# An antibody Fv against a T9SS type A sorting domain-containing protein

The target is a T9SS type A sorting domain-containing protein from the Bacteroidota/Chlorobiota group, possibly a single domain of it: MHSPTSAKREAPWTAPEVAEVVVAPNPTNGKTIIRCTAVAVPEAVVDIVDLQGNIVATQRGVTTADKTLEVEFNASDVAAGTYHYRVSADRKQLATGSFTVIK

The starting Fv, with its heavy chain (HC) and light chain (LC) each numbered sequentially: VH: EVKLHQSGAELVNPGASVKISCKAPGYTFIYLNMEWVKQRPGHGLEWIGEIDPGNGETNYNEKFKDKATFTADTSSNTAYMQLSSLTSDDSAVYYCAKFSSAYWGQGTTVTVSS VL: DIELTQSPSSMYASLGERVTITCKASQDVRKMLNWFQQKPGKSPKTLIYHADFLMDGVPSRFSGSGSGQDYSLIISSLEFEDMGIYYCLQYYSIPLTFGGGTKLELK

Backbone model:
């Protein structure tokens, strides 16, 4: 039996990049806020991705002193449906999730 | 604002080694790769490689794989690049950078005397 | 390896002129492309990161655009202090690579 870490003898440091991401309003028909807490990096990029994998928007977030990062997305310009957000710094993904655009 | 501070200029003999340091603010050190870059007149900019200070993983440009060695010390928020077996071709300005956050060190000039 | 081809390699421009510098990647770099300026004897100064995000403290006359393989740096109205060499850099995949630079000189 091999543990989940047998290919990685030291548990890789995957410390929480963000503690929680909330998208509100969700669903949204217009502006929505993607809010990340416990953010350890000074800034990050948030991509909004459709189900085909296309990046439909990119926003830069700057982390405040209380370790919060917020970006705004205006859903008026995209079709209704399910979208993913992807929060990254460097070539490292910090968080991902989904939200719904309605019309 | 993140600022990267590098160790001072080095004048060294051929065949020697040098170790260049790059200190970063603590809250960004372990979460972002440290990149190392060489600049010489007439040769443009060359990526030497990178280290993930959080887990110690390294990626080297194949051109520099036998020349450079990266380490990081999380207790001091300092990354290091050691250059070995120095020749005149190693005379250059060396930068550390955190590209995903767009920060560059001030540069470290290494001069290999002949 | 991803090649970055900058155009032009050098150019002359007049004060107040709109300047456009391009960087073409040999494959999609997903906007993971920075622009930086370097003056003789100085360390690089990042102007634009992630294709189009203006660094704090960089004059608003600088902007970046592009996606996929095609990226541009734009100076809307050239100023004297804008002379120097401009580079693009992709950080999408290893090895990380730089453009060859664009030397911007006063006409």
């Amino acid at each position: 039996m091999h543990s989940p870490t047998s290919a990685k003898r030291e548990a890789p440091w995957t410390a929480p990049e963000v503690a929680e991401v909330v998208v509100a309003p969700n669903p949204t028909n217009g502006k929505t806020i993607i809010r990340c807490t416990a953010v350890a990096v000074p800034e990050a990029v948030v991509d909004i991705v459709d189900l085909q994998g296309n990046i439909v928007a990119t926003q830069r977030g700057v982390t405040t002193a209380d370790k919060t990062l917020e970006v705004e997305f205006n859903a008026s310009d995209v079709a209704a449906g399910t979208y993913h957000y992807r929060v990254s710094a460097d070539r490292k993904q910090l968080a991902t999730g989904s939200f719904t655009v309605i019309k | 604002e993140v600022k990267l501070h590098q160790s001072g200029a080095e004048l060294v003999n051929p065949g020697a080694s040098v170790k260049i340091s790059c200190k970063a603010p603590g809250y960004t050190f372990i979460y972002l790769n440290m990149e190392w870059v060489k600049q010489r007149p007439g040769h443009g900019l060359e990526w030497i490689g990178e280290i993930d200070p959080g887990n110690g993983e390294t990626n080297y440009n194949e051109k520099f794989k036998d020349k450079a060695t990266f380490t990081a010390d999380t207790s001091s928020n300092t990354a290091y690049m050691q250059l070995s077996s120095l020749t005149s071709d190693d005379s250059a300005v060396y930068y550390c950078a955190k590209f995903s956050s767009a920060y560059w060190g001030q540069g470290t000039t290494v001069t290999v005397s002949s | 390896d991803i090649e970055l081809t900058q155009s032009p390699s050098s150019m002359y421009a007049s004060l107040g002129e709109r300047v456009t510098i391009t960087c073409k990647a040999s494959q999609d770099v997903r906007k993971m492309l920075n622009w930086f300026q370097q003056k003789p004897g100085k360390s690089p100064k990042t102007l634009i990161y992630h294709a189009d995000f203006l660094m704090d403290g960089v004059p608003s006359r600088f902007s970046g655009s592009g996606s996929g393989q095609d990226y541009s740096l734009i100076i809307s109205s050239l100023e004297f202090e804008d002379m120097g060499i401009y580079y693009c850099l992709q950080y999408y995949s290893i090895p990380l690579t730089f453009g060859g630079g664009t030397k911007l000189e006063l006409k």

All structures and outcomes described here are computed predictions, and none has been measured in an experiment.

## HC L32→V

Following HC L32→V, the binder is predicted to bind more weakly than the starting design, which remains the reference. The CDR-H1 leucine only grazes target V41, P42, A89 and D90, yet with valine the complex cannot be modelled reliably. Such light contacts do not explain the loss, though a shorter, β-branched side chain may support the loop differently.

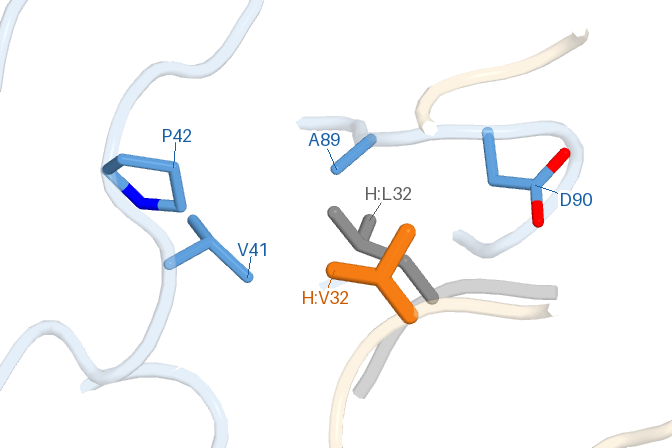
HC L32→V is laid onto the earlier pose beside target V41, P42, A89 and D90, with the old side chain gray, the new one orange and the target's residues blue. Here and below, any dashes link polar atoms that lie close in one sampled model; the text follows the consensus of the predictions, so the two can differ.

## HC N33→F / LC R30→Q / LC I94→V

The predicted effect of HC N33→F / LC R30→Q / LC I94→V on binding is favorable, and this variant becomes the reference. In CDR-H1, HC N33 hydrogen-bonds to target D90, whereas phenylalanine lies against target R91 and K92, whose long aliphatic stems can accommodate a ring. In CDR-L1, LC R30 puts a positive charge near target R86, and glutamine replaces that pairing with a hydrogen bond. LC position 94 skims target R91 both before and after.

Elsewhere, LC H50 gains a hydrogen bond to target D47, while HC S100 loses its bond to the target D90 backbone and LC Y49 its packing on target R60. This comparison cannot divide the credit among the changes.

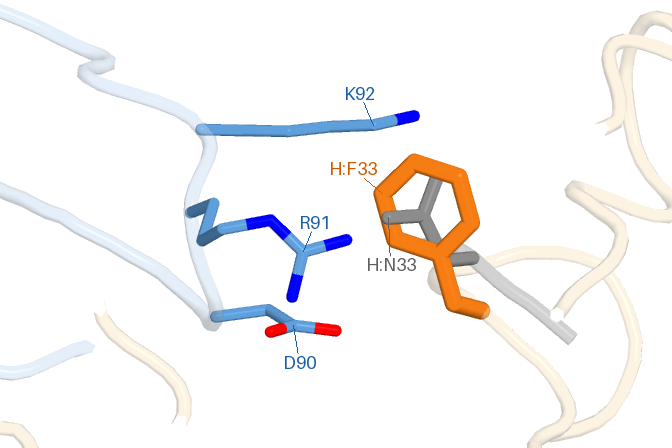
HC N33→F is shown with target D90, R91 and K92.

## LC Q30→R

Set against the reference, LC Q30→R is predicted to underperform it by a wide margin. The hydrogen bond to target R86 disappears, the restored arginine finds no lasting partner, and in a shifted pose HC Y31 leaves target V41. This reversal isolates glutamine as a useful part of the preceding set, probably because a neutral amide can pair with target R86 where a cation would be repelled.

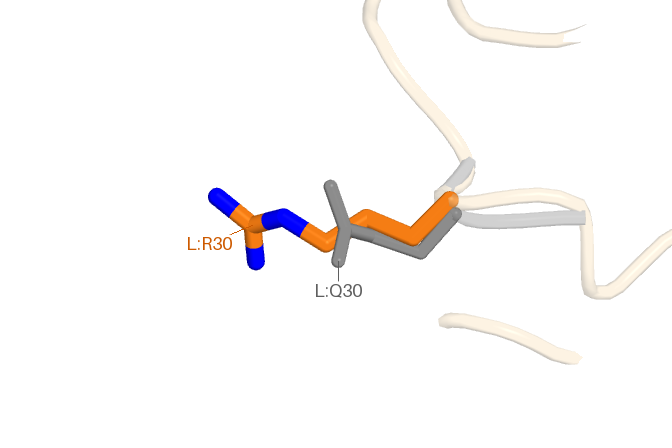
LC Q30→R is shown with the old binder laid onto the new pose and no target residue near enough to draw.

## HC L32→F / LC M32→L / LC L96→F

With HC L32→F / LC M32→L / LC L96→F, affinity is expected to fall sharply. In the reference, HC L32 rests on target A89, LC M32 rests on target R91, and LC L96 just reaches that arginine. The variant has no dependable pose. Added rings may crowd this stretch of the target, but no single change can be blamed.

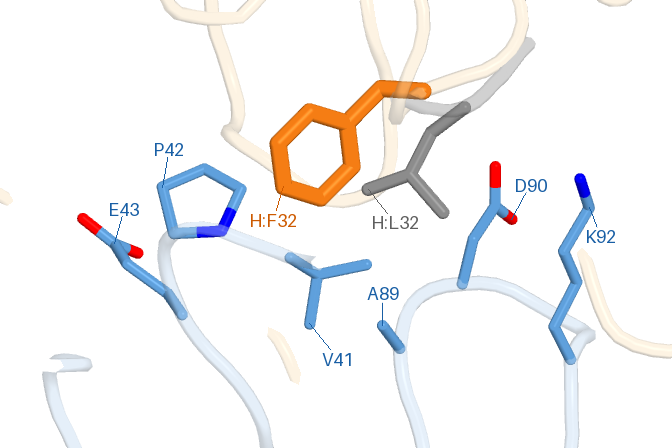
HC L32→F is laid onto the earlier pose near target V41, P42, A89 and D90.

## HC Y31→H / HC F33→V / LC F53→Y

After HC Y31→H / HC F33→V / LC F53→Y, the target is predicted to be bound far less well than by the reference. Each original ring covers a patch of the target: A40, V41 and P42 for HC Y31, R91 and K92 for HC F33, and V45 and T58 through R60 for LC F53. No convincing complex emerges, plausibly because all these patches are disturbed together.

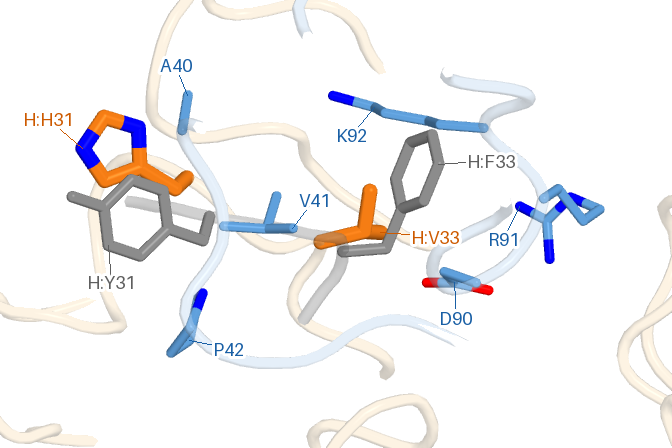
HC Y31→H / HC F33→V is laid onto the earlier pose with target A40, V41, P42, R91 and K92.

## LC M55→L

The LC M55→L variant keeps about the same predicted affinity, and the change is not carried forward. Either side chain at this CDR-L2 position only brushes target R60, so the exchange of similar hydrophobic residues appears to matter little.

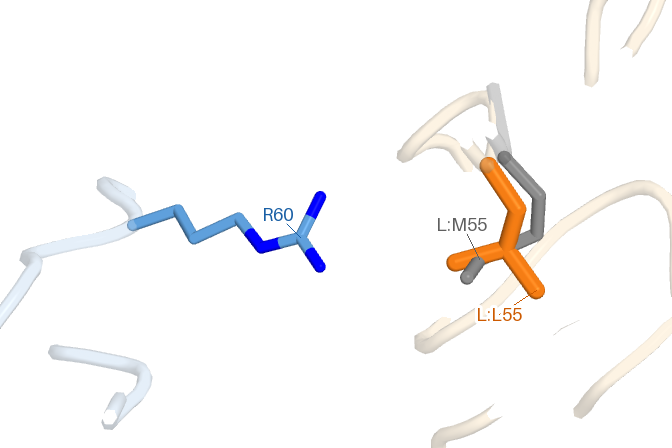
LC M55→L is shown beside target R60, with the old binder laid onto the new pose.

## HC L32→V alongside HC F33

Following HC L32→V in the present reference, predicted binding is weaker. Valine lies against target D90 where leucine lay against A89, and the pose moves. A new salt bridge from HC E35 to target R91 does not make up the difference. Since valine loses in both backgrounds, leucine's shape probably matters here.

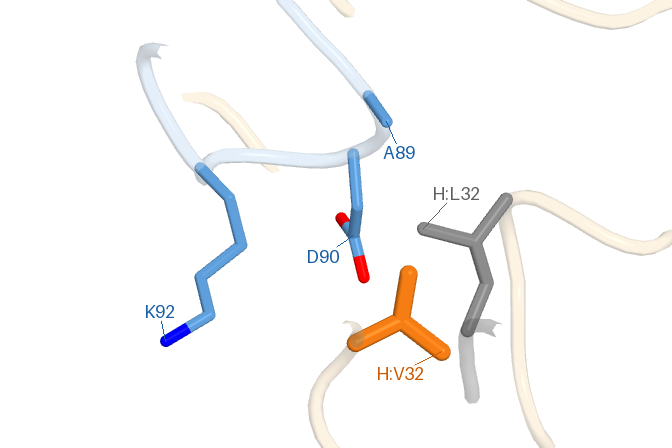
HC L32→V is shown with target A89, D90 and K92.

## HC F99→L

For HC F99→L, the computed effect on binding is strongly favorable, and the variant becomes the reference. The CDR-H3 phenylalanine has no persistent contact with the target, but leucine settles against target D90 and R91. HC E50 now packs against target R91, HC S100 trades packing for a hydrogen bond to target D90, and LC Q30 bonds to the backbone of target G53. The like-charge approach of HC E35 to target D90 disappears, as does LC M32's packing on target R91.

The smaller side chain seems to let the target's D90–R91 loop seat better. Removing bulk can therefore add contact.

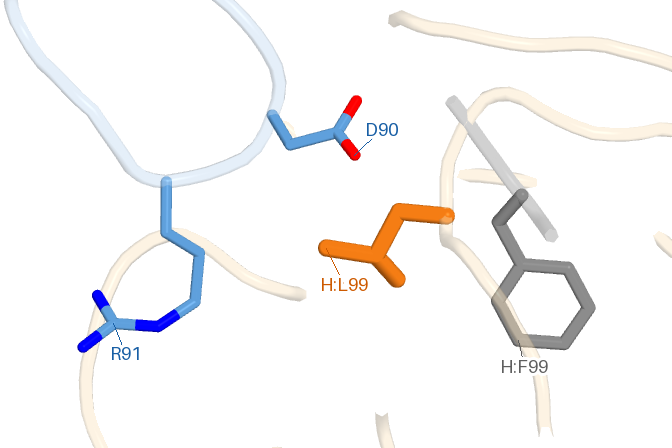
HC F99→L is shown with target D90 and R91.

## HC Y31→N / HC L32→M / HC G54→E

In the predictions, HC Y31→N / HC L32→M / HC G54→E falls far short of the reference. Beforehand, HC Y31 lies against target W13 and A40 and makes a backbone hydrogen bond to target K92. HC L32 meets target A89 and D90, and HC G54 is just within reach of target W13. The variant cannot be placed with confidence, and lost aromatic packing or added bulk and charge could each contribute.

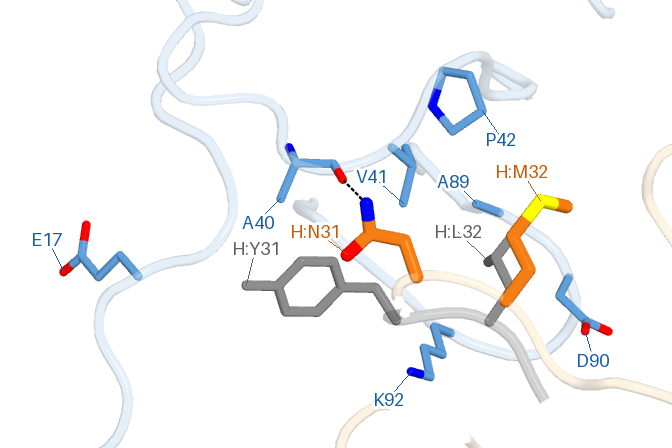
HC Y31→N / HC L32→M is shown with target E17, A40, A89, D90 and K92.

## HC Y31→S / HC F33→A / LC Y49→P

With HC Y31→S / HC F33→A / LC Y49→P, affinity is expected to drop steeply. The HC changes remove the rings that cover target W13, A40, R91 and K92. The LC change removes a framework tyrosine that hydrogen-bonds to the side chain and backbone of target D90, and proline may also distort the fold. No reliable pose results, and these effects cannot be separated.

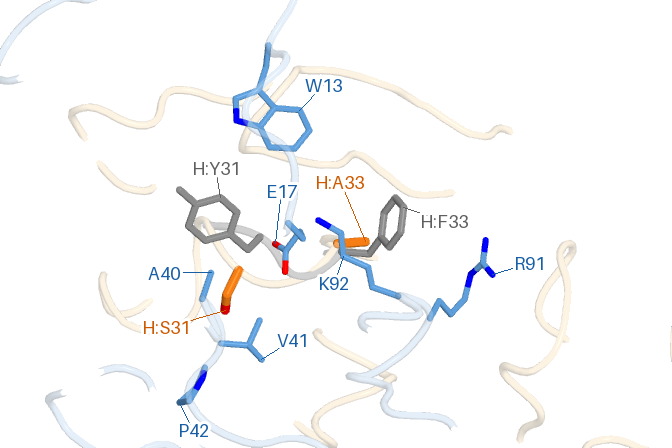
HC Y31→S / HC F33→A is laid onto the earlier pose with target W13, A40, R91 and K92.

## HC G54→E

After HC G54→E alone, the target is predicted to be held much more poorly than by the reference. The CDR-H2 glycine is marginally in touch with target W13, and glutamate is equally marginal at target K92. The larger differences lie elsewhere: the pose shifts, HC L99 leaves target D90 and R91, HC E50 loses its packing on R91, and HC E35 again nears the acidic D90. Glycine may permit a loop conformation that glutamate disfavors.

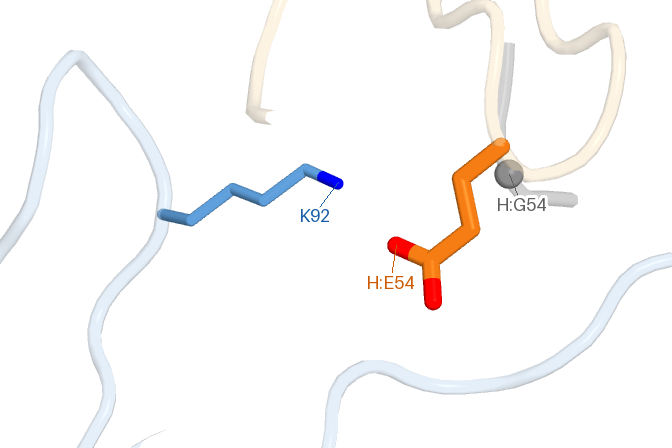
HC G54→E is shown with target K92.

## LC F53→L

The LC F53→L variant loses predicted affinity. The CDR-L2 ring spans target strand residues V45, T58, Q59 and R60, whereas leucine reaches only T58 and R60. HC L99 and HC E50 also lose their packing on the target's D90–R91 loop. HC F33 and HC S100 gain contacts with target D90, but the like charge of HC E35 approaches it too. A broad, flat side chain appears to suit these strands better.

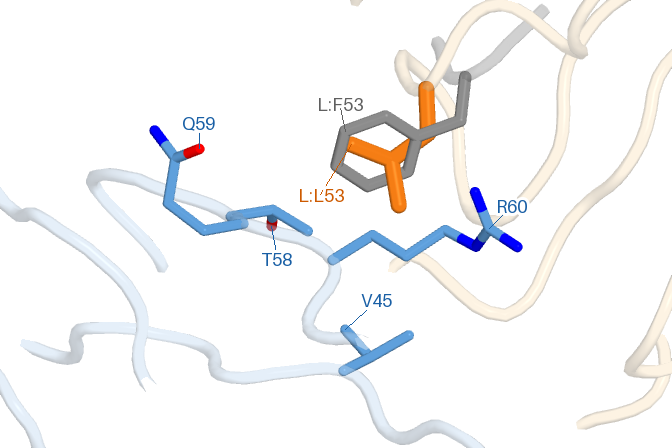
LC F53→L is shown with target V45, T58, Q59 and R60.

## LC Y92→W

Following LC Y92→W, the binder is predicted to bind more strongly, and it becomes the reference. The CDR-L3 tyrosine makes only glancing contact with target R91, and tryptophan does little more at target R86 and R91. The pose adjusts, and HC S100 gains a backbone hydrogen bond to target D90. The ring's own contacts do not explain the gain, which may be indirect.

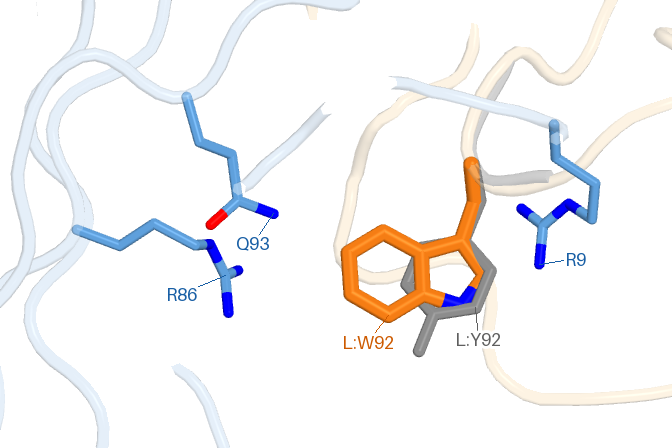
LC Y92→W is shown with target R9, R86 and Q93, with the old binder laid onto the new pose.

## HC F33→Y

The predicted effect of HC F33→Y is about neutral, so phenylalanine stays. Both rings lie against target R91 and K92, although HC Y31 loses its backbone hydrogen bond to K92 in the variant. The aromatic face seems to do the work, with no net benefit from the hydroxyl.

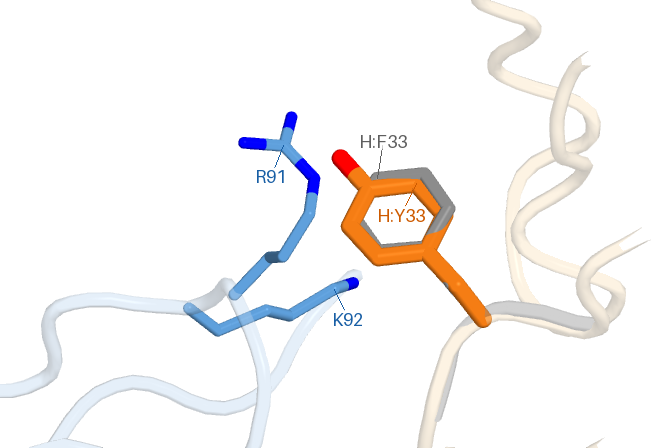
HC F33→Y is shown with target R91 and K92, with the old binder laid onto the new pose.

## LC Q30→K / LC Y91→M / LC V94→S

The set LC Q30→K / LC Y91→M / LC V94→S is computed to trail the reference by a long way. LC Q30 hydrogen-bonds to target R86 and the G53 backbone while resting on I55. LC Y91 lies against target D90 and R91, and LC V94 is peripheral. The variant's pose is uncertain. Lysine restores the positive charge that fared poorly as arginine, but the other changes may matter as much.

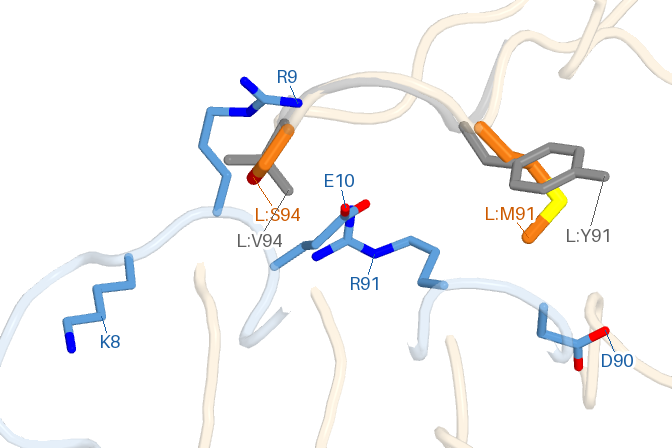
LC Y91→M / LC V94→S is laid onto the earlier pose with target K8, R9, E10, D90 and R91.

## HC E50→T

With HC E50→T, affinity is expected to decrease greatly. The CDR-H2 glutamate packs against target R91 and forms a salt bridge with it, while threonine offers only a hydrogen bond. HC E35 takes up a salt bridge to R91, but target D90 loses contacts with HC L99, HC S100 and LC Y49. The position of the countercharge, and not just its presence, appears to matter.

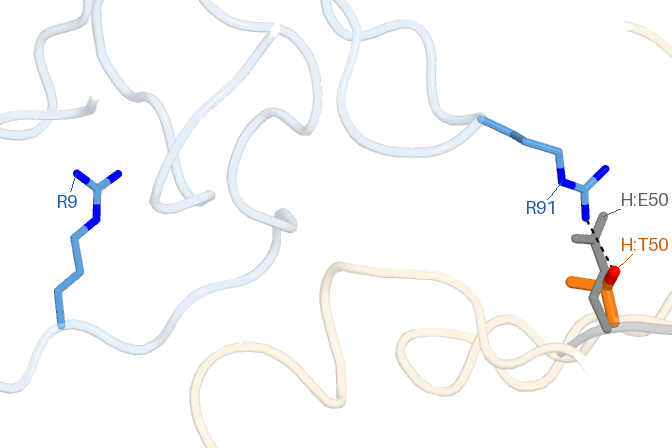
HC E50→T is shown with target R9 and R91.

## LC Y49→L

After LC Y49→L, the target is predicted to be bound far worse than by the reference. Leucine cannot reproduce the tyrosine's hydrogen bonds to target D90 and merely grazes target R60. The pose moves, and HC L99 parts from target R91. This framework position probably needs both the reach and the hydroxyl of tyrosine.

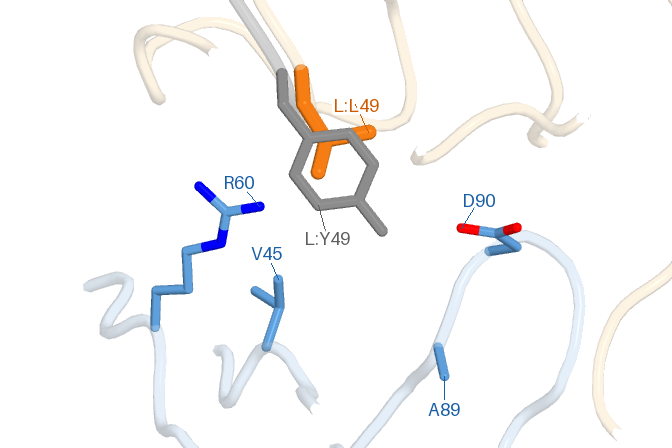
LC Y49→L is shown with target V45, R60, A89 and D90.

## LC K31→Y

The LC K31→Y variant suffers a large loss of predicted affinity. The CDR-L1 lysine lies along target I55 and hydrogen-bonds to target T58, while tyrosine yields no trustworthy pose. A rigid ring may be unable to fit where a flexible chain with a polar tip does.

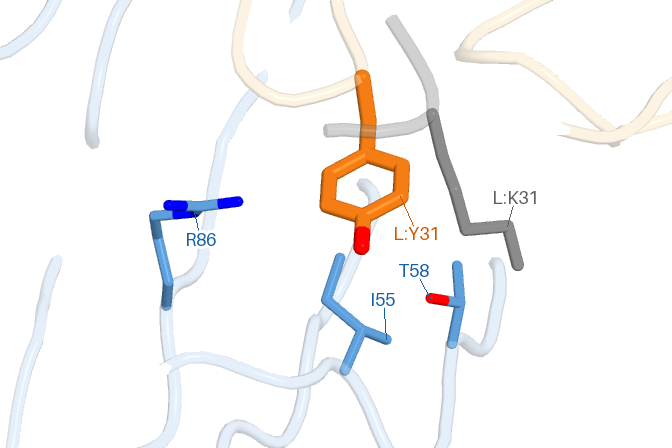
LC K31→Y is shown with target I55, T58 and R86.

## HC N33→F / HC F99→L / LC R30→Q / LC Y92→W / LC I94→V together

The best design overall is the reference established by LC Y92→W. It carries these five changes, has a confidently modelled interface and is predicted to bind far better than the starting Fv.

Its sequence: VH: EVKLHQSGAELVNPGASVKISCKAPGYTFIYLFMEWVKQRPGHGLEWIGEIDPGNGETNYNEKFKDKATFTADTSSNTAYMQLSSLTSDDSAVYYCAKLSSAYWGQGTTVTVSS VL: DIELTQSPSSMYASLGERVTITCKASQDVQKMLNWFQQKPGKSPKTLIYHADFLMDGVPSRFSGSGSGQDYSLIISSLEFEDMGIYYCLQYWSVPLTFGGGTKLELK

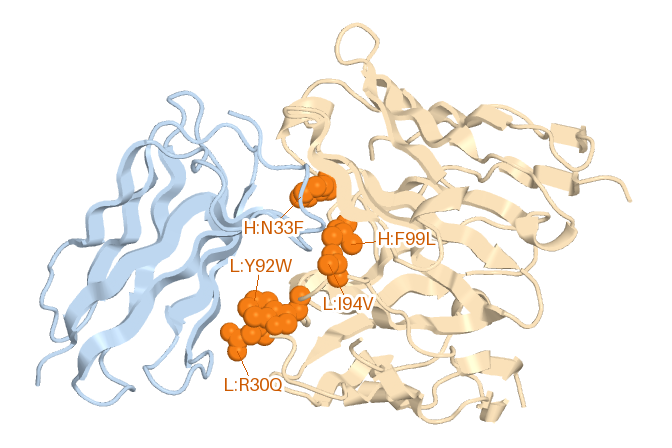
The whole final complex is shown with the target pale blue, the binder pale orange and the side chains that differ from the start as orange spheres.

## What the target asks of a binder

The predictions favor a close fit around target D90, R91 and K92. The aspartate takes hydrogen bonds from LC Y49 and HC S100, while the arginine and lysine pair with the acids HC E50 and HC D52, respectively. Around these polar contacts, the preferred packing comes from leucines at HC 32 and HC 99 and from phenylalanine or tyrosine at HC 33. LC Y91 and LC L96 also line the site, and HC Y27, T28 and Y31 cover target A40 through P42, although none of these is tested alone.

Along the target's strands, the predictions favor a neutral amide at LC 30 facing target R86, lysine at LC 31 beside target I55 and T58, and phenylalanine at LC 53 across target V45 and T58 through R60. Tryptophan is preferred to tyrosine at LC 92, for reasons the contacts leave open.

They disfavor a cation at LC 30, aromatic bulk at HC 99 or LC 31, valine at HC 32, glutamate in place of HC G54, and removal of the HC E50 carboxylate or the LC Y49 phenol.